The target is 4a-hydroxytetrahydrobiopterin dehydratase from Flavobacteriales. The site lies mostly on two helical stretches, where acidic and polar side chains mix with hydrophobic ones, and takes in both ends of the chain.

Target sequence: MQKDWKNENGKLIKLFKFKDFKEAIKFINAVGEISESLNHHPKIINVYNSVEIQLWTHDQNAITDLDYNLAEEIDQLN

The starting binder, an antibody Fv: VH: QVQLVQSGAEVKKPGASVKVSCKASGYGSTKGYINWVRQAPGQGLEWMGEINLENGDTYYDEKFQGRVTMTRDTSISTAYMELSRLRSDDTAVYYCARRLDKYFPTLLYWGQGTTVTVSS VL: DIQMTQSPSFLSASVGDRVTITCRASQSISDKLAWYQQKPEKAPKRLIYKASSLSSGVPSRFSGSGSGTEFTLTISSLQPEDFATYYCQQAKSLPLTFGQGTKLEIK

Numbering is sequential along each chain. Binder residues are marked heavy or light, and unmarked residues are the target's. Structures and outcomes alike are computed rather than measured, with each effect on binding predicted from a computational model of the interface.

## Round 1: heavy 109 and light 50

How does the starting design respond to heavy Y109H with light K50Q?

Result: The pair ranks lower. Heavy Tyr109 rests on Leu38 and hydrogen-bonds to Asn69, while light Lys50 bonds to the backbone of Asp75 and Asn78. Shorter side chains may miss these partners, but the variant has no reliable pose, and neither change can be blamed alone.

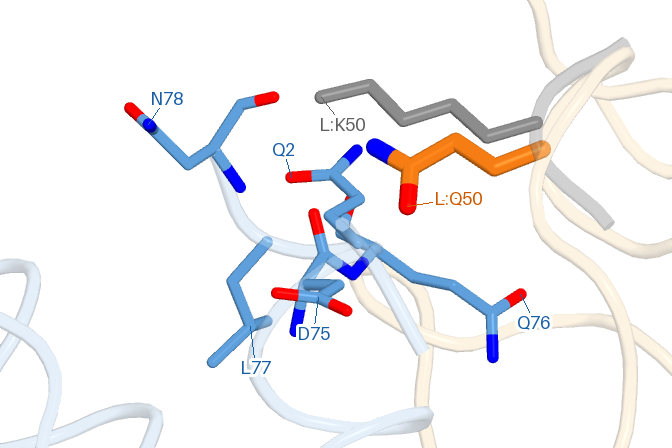
Light K50Q, laid onto the earlier pose near Asp75 and Asn78, with the old side chain gray, the new one orange and target residues blue. Throughout, dashed lines are the polar contacts of just the one model drawn; the text follows the consensus of the predictions, so the two can differ.

## Round 2: heavy 102

What does heavy K102N do in CDR-H3?

Result: The calculation disfavors it. Heavy Lys102 only grazes Glu33, and the variant cannot be placed with confidence, so contacts explain little. The lost positive charge may have suited this acidic surface.

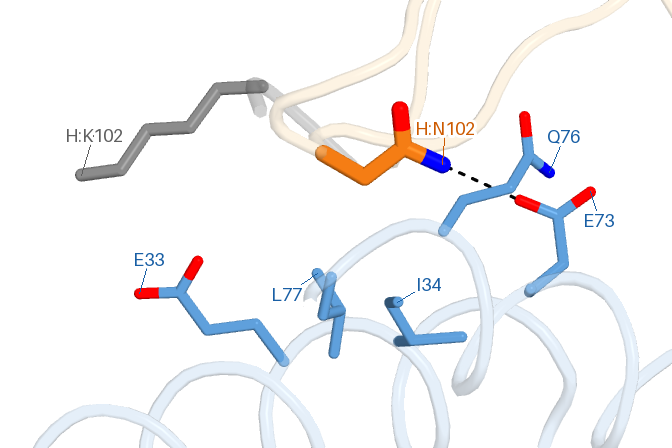
Heavy K102N, with Glu33, Ile34 and Glu73.

## Round 3: heavy 101

And heavy D101S, which removes the opposite charge next door?

Result: It ranks higher and is carried forward. Heavy Asp101 lies against Ile34 but holds its negative charge close to Glu73. Serine keeps the Ile34 contact and adds Glu33. Relief of repulsion between the carboxylates is the likely benefit.

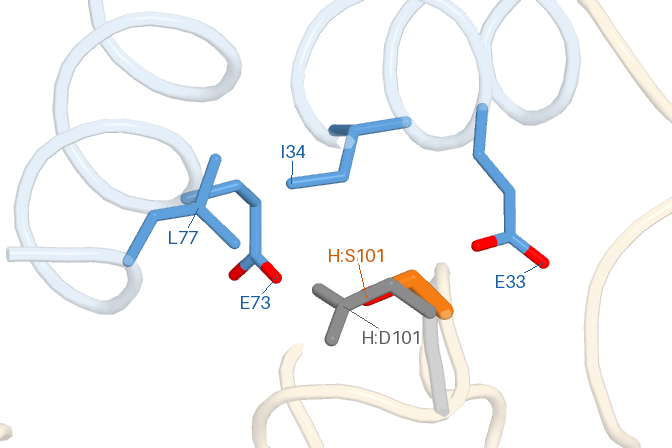
Heavy D101S, with Glu33, Ile34 and Glu73.

## Round 4: light 55

How does an added positive charge fare, through light S55R?

Result: It ranks far lower. Light Ser55 makes only glancing contact with Met1 and Glu72. Arginine might seem a natural partner for that glutamate, yet no dependable pose emerges. Its bulk may simply not fit.

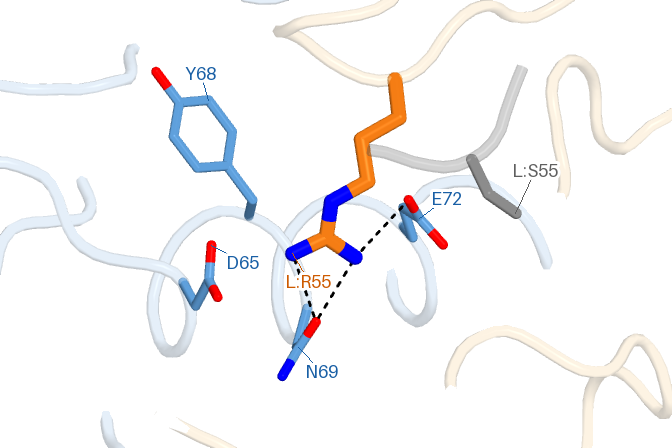
Light S55R, with Tyr68, Asn69 and Glu72.

## Round 5: light 49 and 55

What follows from light Y49K together with light S55Y?

Result: The combination is strongly disfavored. Light Tyr49, a framework residue, lies across Met1, Glu72, Asp75 and Gln76, hydrogen-bonding to Asp75 and the Met1 backbone. Lysine probably cannot replace that broad ring, and tyrosine may crowd light 55. With the changes combined and the pose uncertain, either could be responsible.

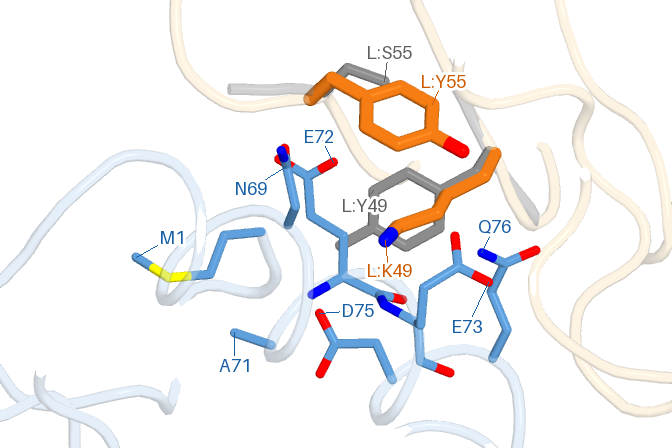
Light Y49K and S55Y, laid onto the earlier pose near Met1, Glu72 and Asp75.

## Round 6: heavy 108

Where does heavy L108T, a smaller and more polar side chain, rank?

Result: Lower than the best design so far. Heavy Leu108 sits against Asn69, and threonine trades that contact for a hydrogen bond to Glu73. Polar groups must shed water to pair up, so the new bond may not repay the lost packing.

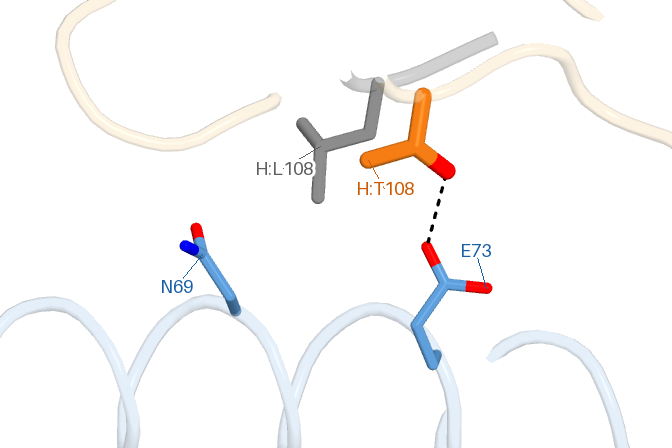
Heavy L108T, with Asn69 and Glu73.

## Round 7: heavy 101

What happens when heavy S101M lengthens this side chain?

Result: The design falls far down the ranking. Heavy Ser101 fits against Glu33 and Ile34, whereas the methionine variant has no trustworthy pose. Although Ile34 offers a hydrophobic partner, there may be too little room.

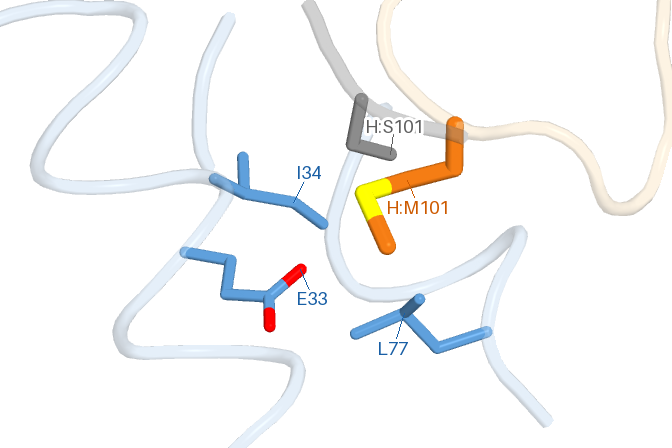
Heavy S101M, with Glu33, Ile34 and Leu77.

## Round 8: heavy 101 and light 54

How about heavy S101T, paired with light L54F?

Result: This pair is disfavored. Heavy Thr101 still touches Glu33 and Ile34, and light Phe54 keeps the backbone-to-backbone hydrogen bond with Met1. Elsewhere, heavy Lys31 loses its salt bridge to Glu36. That may account for the drop, though it cannot be assigned to either change.

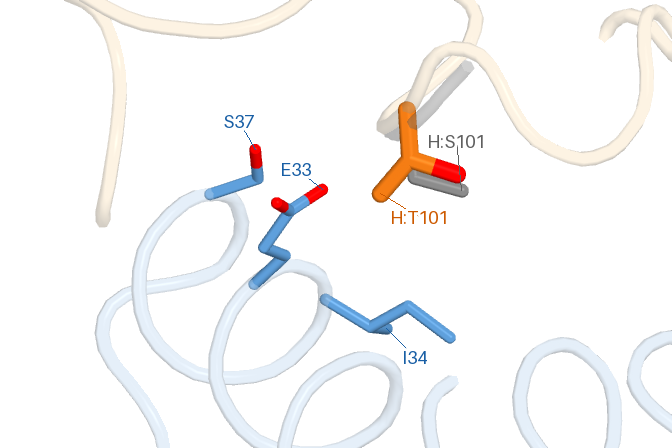
Heavy S101T, with Glu33, Ile34 and Ser37.

## Round 9: heavy 106

Heavy T106Y keeps a hydroxyl but mounts it on a ring. What is the effect?

Result: The calculation strongly disfavors it. Heavy Thr106 hydrogen-bonds to Gln76. Tyrosine holds its hydroxyl much farther from the backbone and probably cannot reproduce that geometry, though no reliable pose is available to show it.

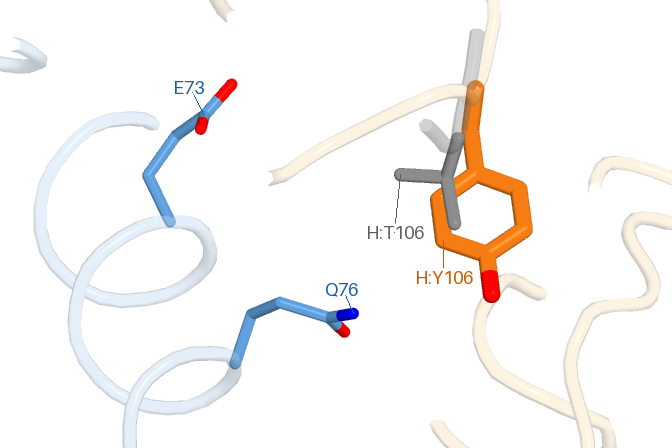
Heavy T106Y, with Glu73 and Gln76.

## Round 10: heavy 27 and 104

What comes of combining heavy Y27F and heavy F104T?

Result: The pair is favored, and both changes are kept. The ring at heavy 27 shifts from Leu66 to Leu38. Where heavy Phe104 lies on Gln76 and Leu77, threonine meets Ile34 and Glu73 and hydrogen-bonds to the latter, while heavy Ser101 loses touch with Ile34. The new bond plausibly helps, but neither change is tested alone.

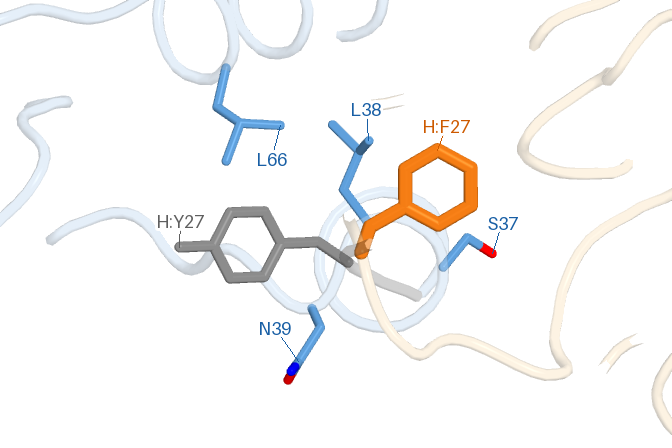
Heavy Y27F, with Leu38 and Leu66.

## Round 11: heavy 105

How does the design take heavy P105R?

Result: It ranks higher and becomes the best design so far. Proline and arginine alike only brush Gln76, but neighboring heavy Thr104 gains contact with Gln76 and gives up Ile34. Direct contacts do not explain the gain; removing proline's backbone constraint may let the loop settle differently.

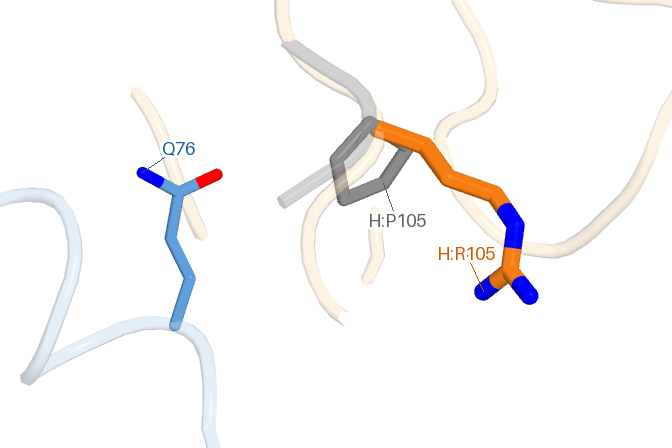
Heavy P105R, with Gln76.

## Round 12: heavy 100

What if heavy L100D swaps leucine for an acid of similar shape?

Result: The variant ranks far lower. Heavy Leu100 nestles among Ser37, Leu38 and Glu73. Aspartate keeps the backbone hydrogen bond to Ser37 and the Leu38 contact, but packs less and puts negative charge near Glu73, a likely source of repulsion. Heavy Arg98 gains a bond to Ser37, while light Tyr49 loses its hold on Met1 and Gln2.

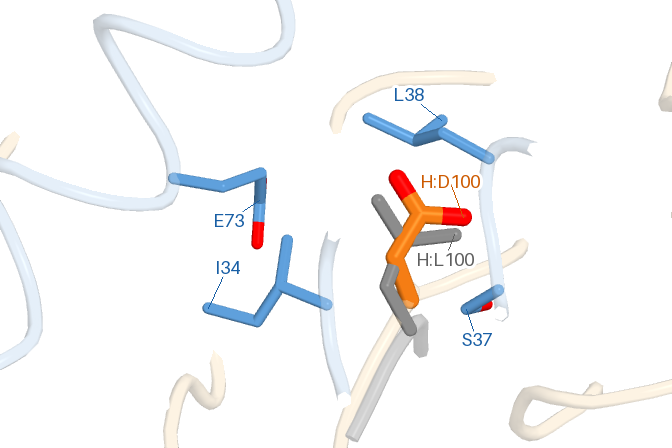
Heavy L100D, with Ser37, Leu38 and Glu73.

## Round 13: heavy 55

What does an aspartate do in CDR-H2, through heavy N55D?

Result: The ranking is about unchanged, and asparagine stays. Neither side chain makes steady contact with the target, which suggests that the cost of a negative charge depends on where it sits.

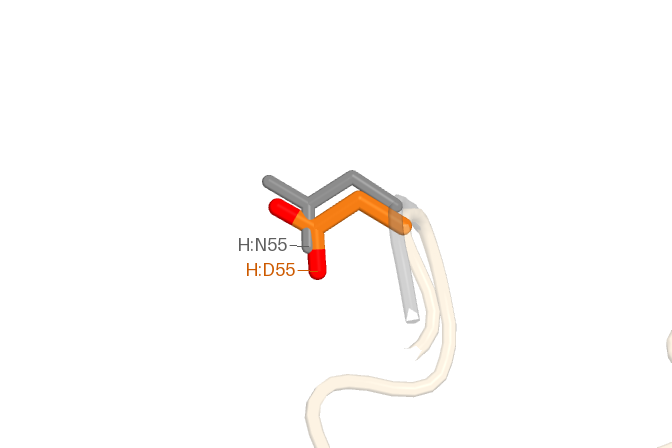
Heavy N55D, with no target residue close enough to draw.

## Round 14: heavy 104

How does heavy T104L, a return to a hydrophobic side chain, compare?

Result: It is strongly disfavored. Heavy Thr104 touches Gln76 and Leu77 and hydrogen-bonds to Glu73. Leucine contacts all of these and Ile34, but cannot make the bond. Broader packing seems a poor substitute for giving that carboxylate a polar partner.

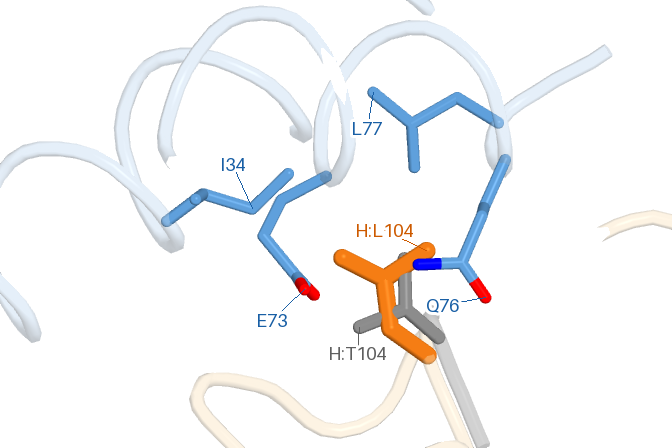
Heavy T104L, with Ile34, Glu73, Gln76 and Leu77.

## Round 15: heavy 105

What happens when heavy R105Q removes the charge here?

Result: The two designs rank about level, so arginine remains. Glutamine likewise just skims Gln76, and heavy Thr106 loses its packing there at no evident cost. This suggests that round 11 owes more to losing proline than to gaining charge.

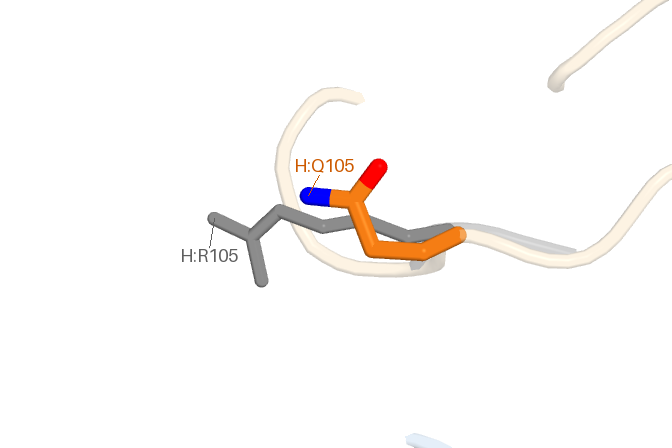
Heavy R105Q, with no target residue near enough to show.

## Round 16: heavy 28 and 106

Where does heavy G28V together with heavy T106Y land?

Result: It ranks lower. Heavy Gly28 scarcely reaches Ser37 and Leu38, whereas valine contacts Glu36, Ser37 and Asn39 and forms a backbone-to-backbone hydrogen bond with Ser37. Heavy Tyr106, however, touches Gln76 without bonding to it. Heavy Arg98 also loses its bond to the Ser37 backbone, and heavy Tyr109 leaves Leu38. These losses appear to outweigh the gains.

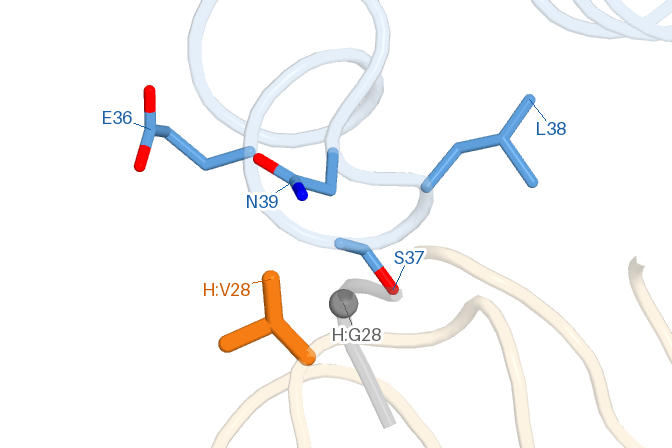
Heavy G28V, with Glu36, Ser37 and Asn39.

## What the predictions favor

The best design overall comes from round 11. It carries heavy Y27F, D101S, F104T and P105R and ranks far higher than the start. Its modelled interface is moderately confident and places heavy Phe27 against Leu66.

Final design: VH: QVQLVQSGAEVKKPGASVKVSCKASGFGSTKGYINWVRQAPGQGLEWMGEINLENGDTYYDEKFQGRVTMTRDTSISTAYMELSRLRSDDTAVYYCARRLSKYTRTLLYWGQGTTVTVSS VL: DIQMTQSPSFLSASVGDRVTITCRASQSISDKLAWYQQKPEKAPKRLIYKASSLSSGVPSRFSGSGSGTEFTLTISSLQPEDFATYYCQQAKSLPLTFGQGTKLEIK

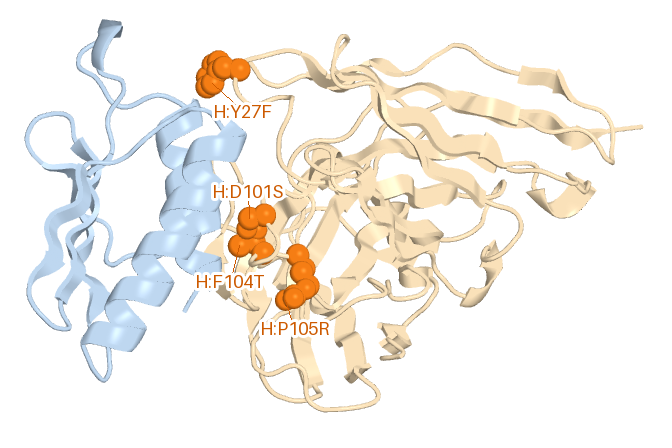
The whole final complex, with the target pale blue, the binder pale orange and side chains that differ from the start as orange spheres.

The predictions favor a CDR-H3 that combines packing with well-placed hydroxyls. Heavy 100 suits leucine against Ser37 and Leu38, heavy 108 suits leucine against Asn69, and heavy 104 and 106 suit threonines that bond to Glu73 and Gln76. Heavy 101 does best small and neutral, while heavy 105 takes arginine or glutamine in place of proline.

Heavy Tyr109 and light Tyr49 and Lys50 look worth keeping for their hydrogen bonds, though they are changed only in pairs. Heavy Tyr103, on Ala30, Glu33 and Leu77, and light Arg46, salt-bridged to Glu72 and Glu73, also carry the modelled interface but remain untested.

The calculation disfavors acids near Glu73, bulky side chains at heavy 101, heavy 106 or light 55, asparagine in place of heavy Lys102, and trading the hydroxyl at heavy 104 for more hydrophobic contact.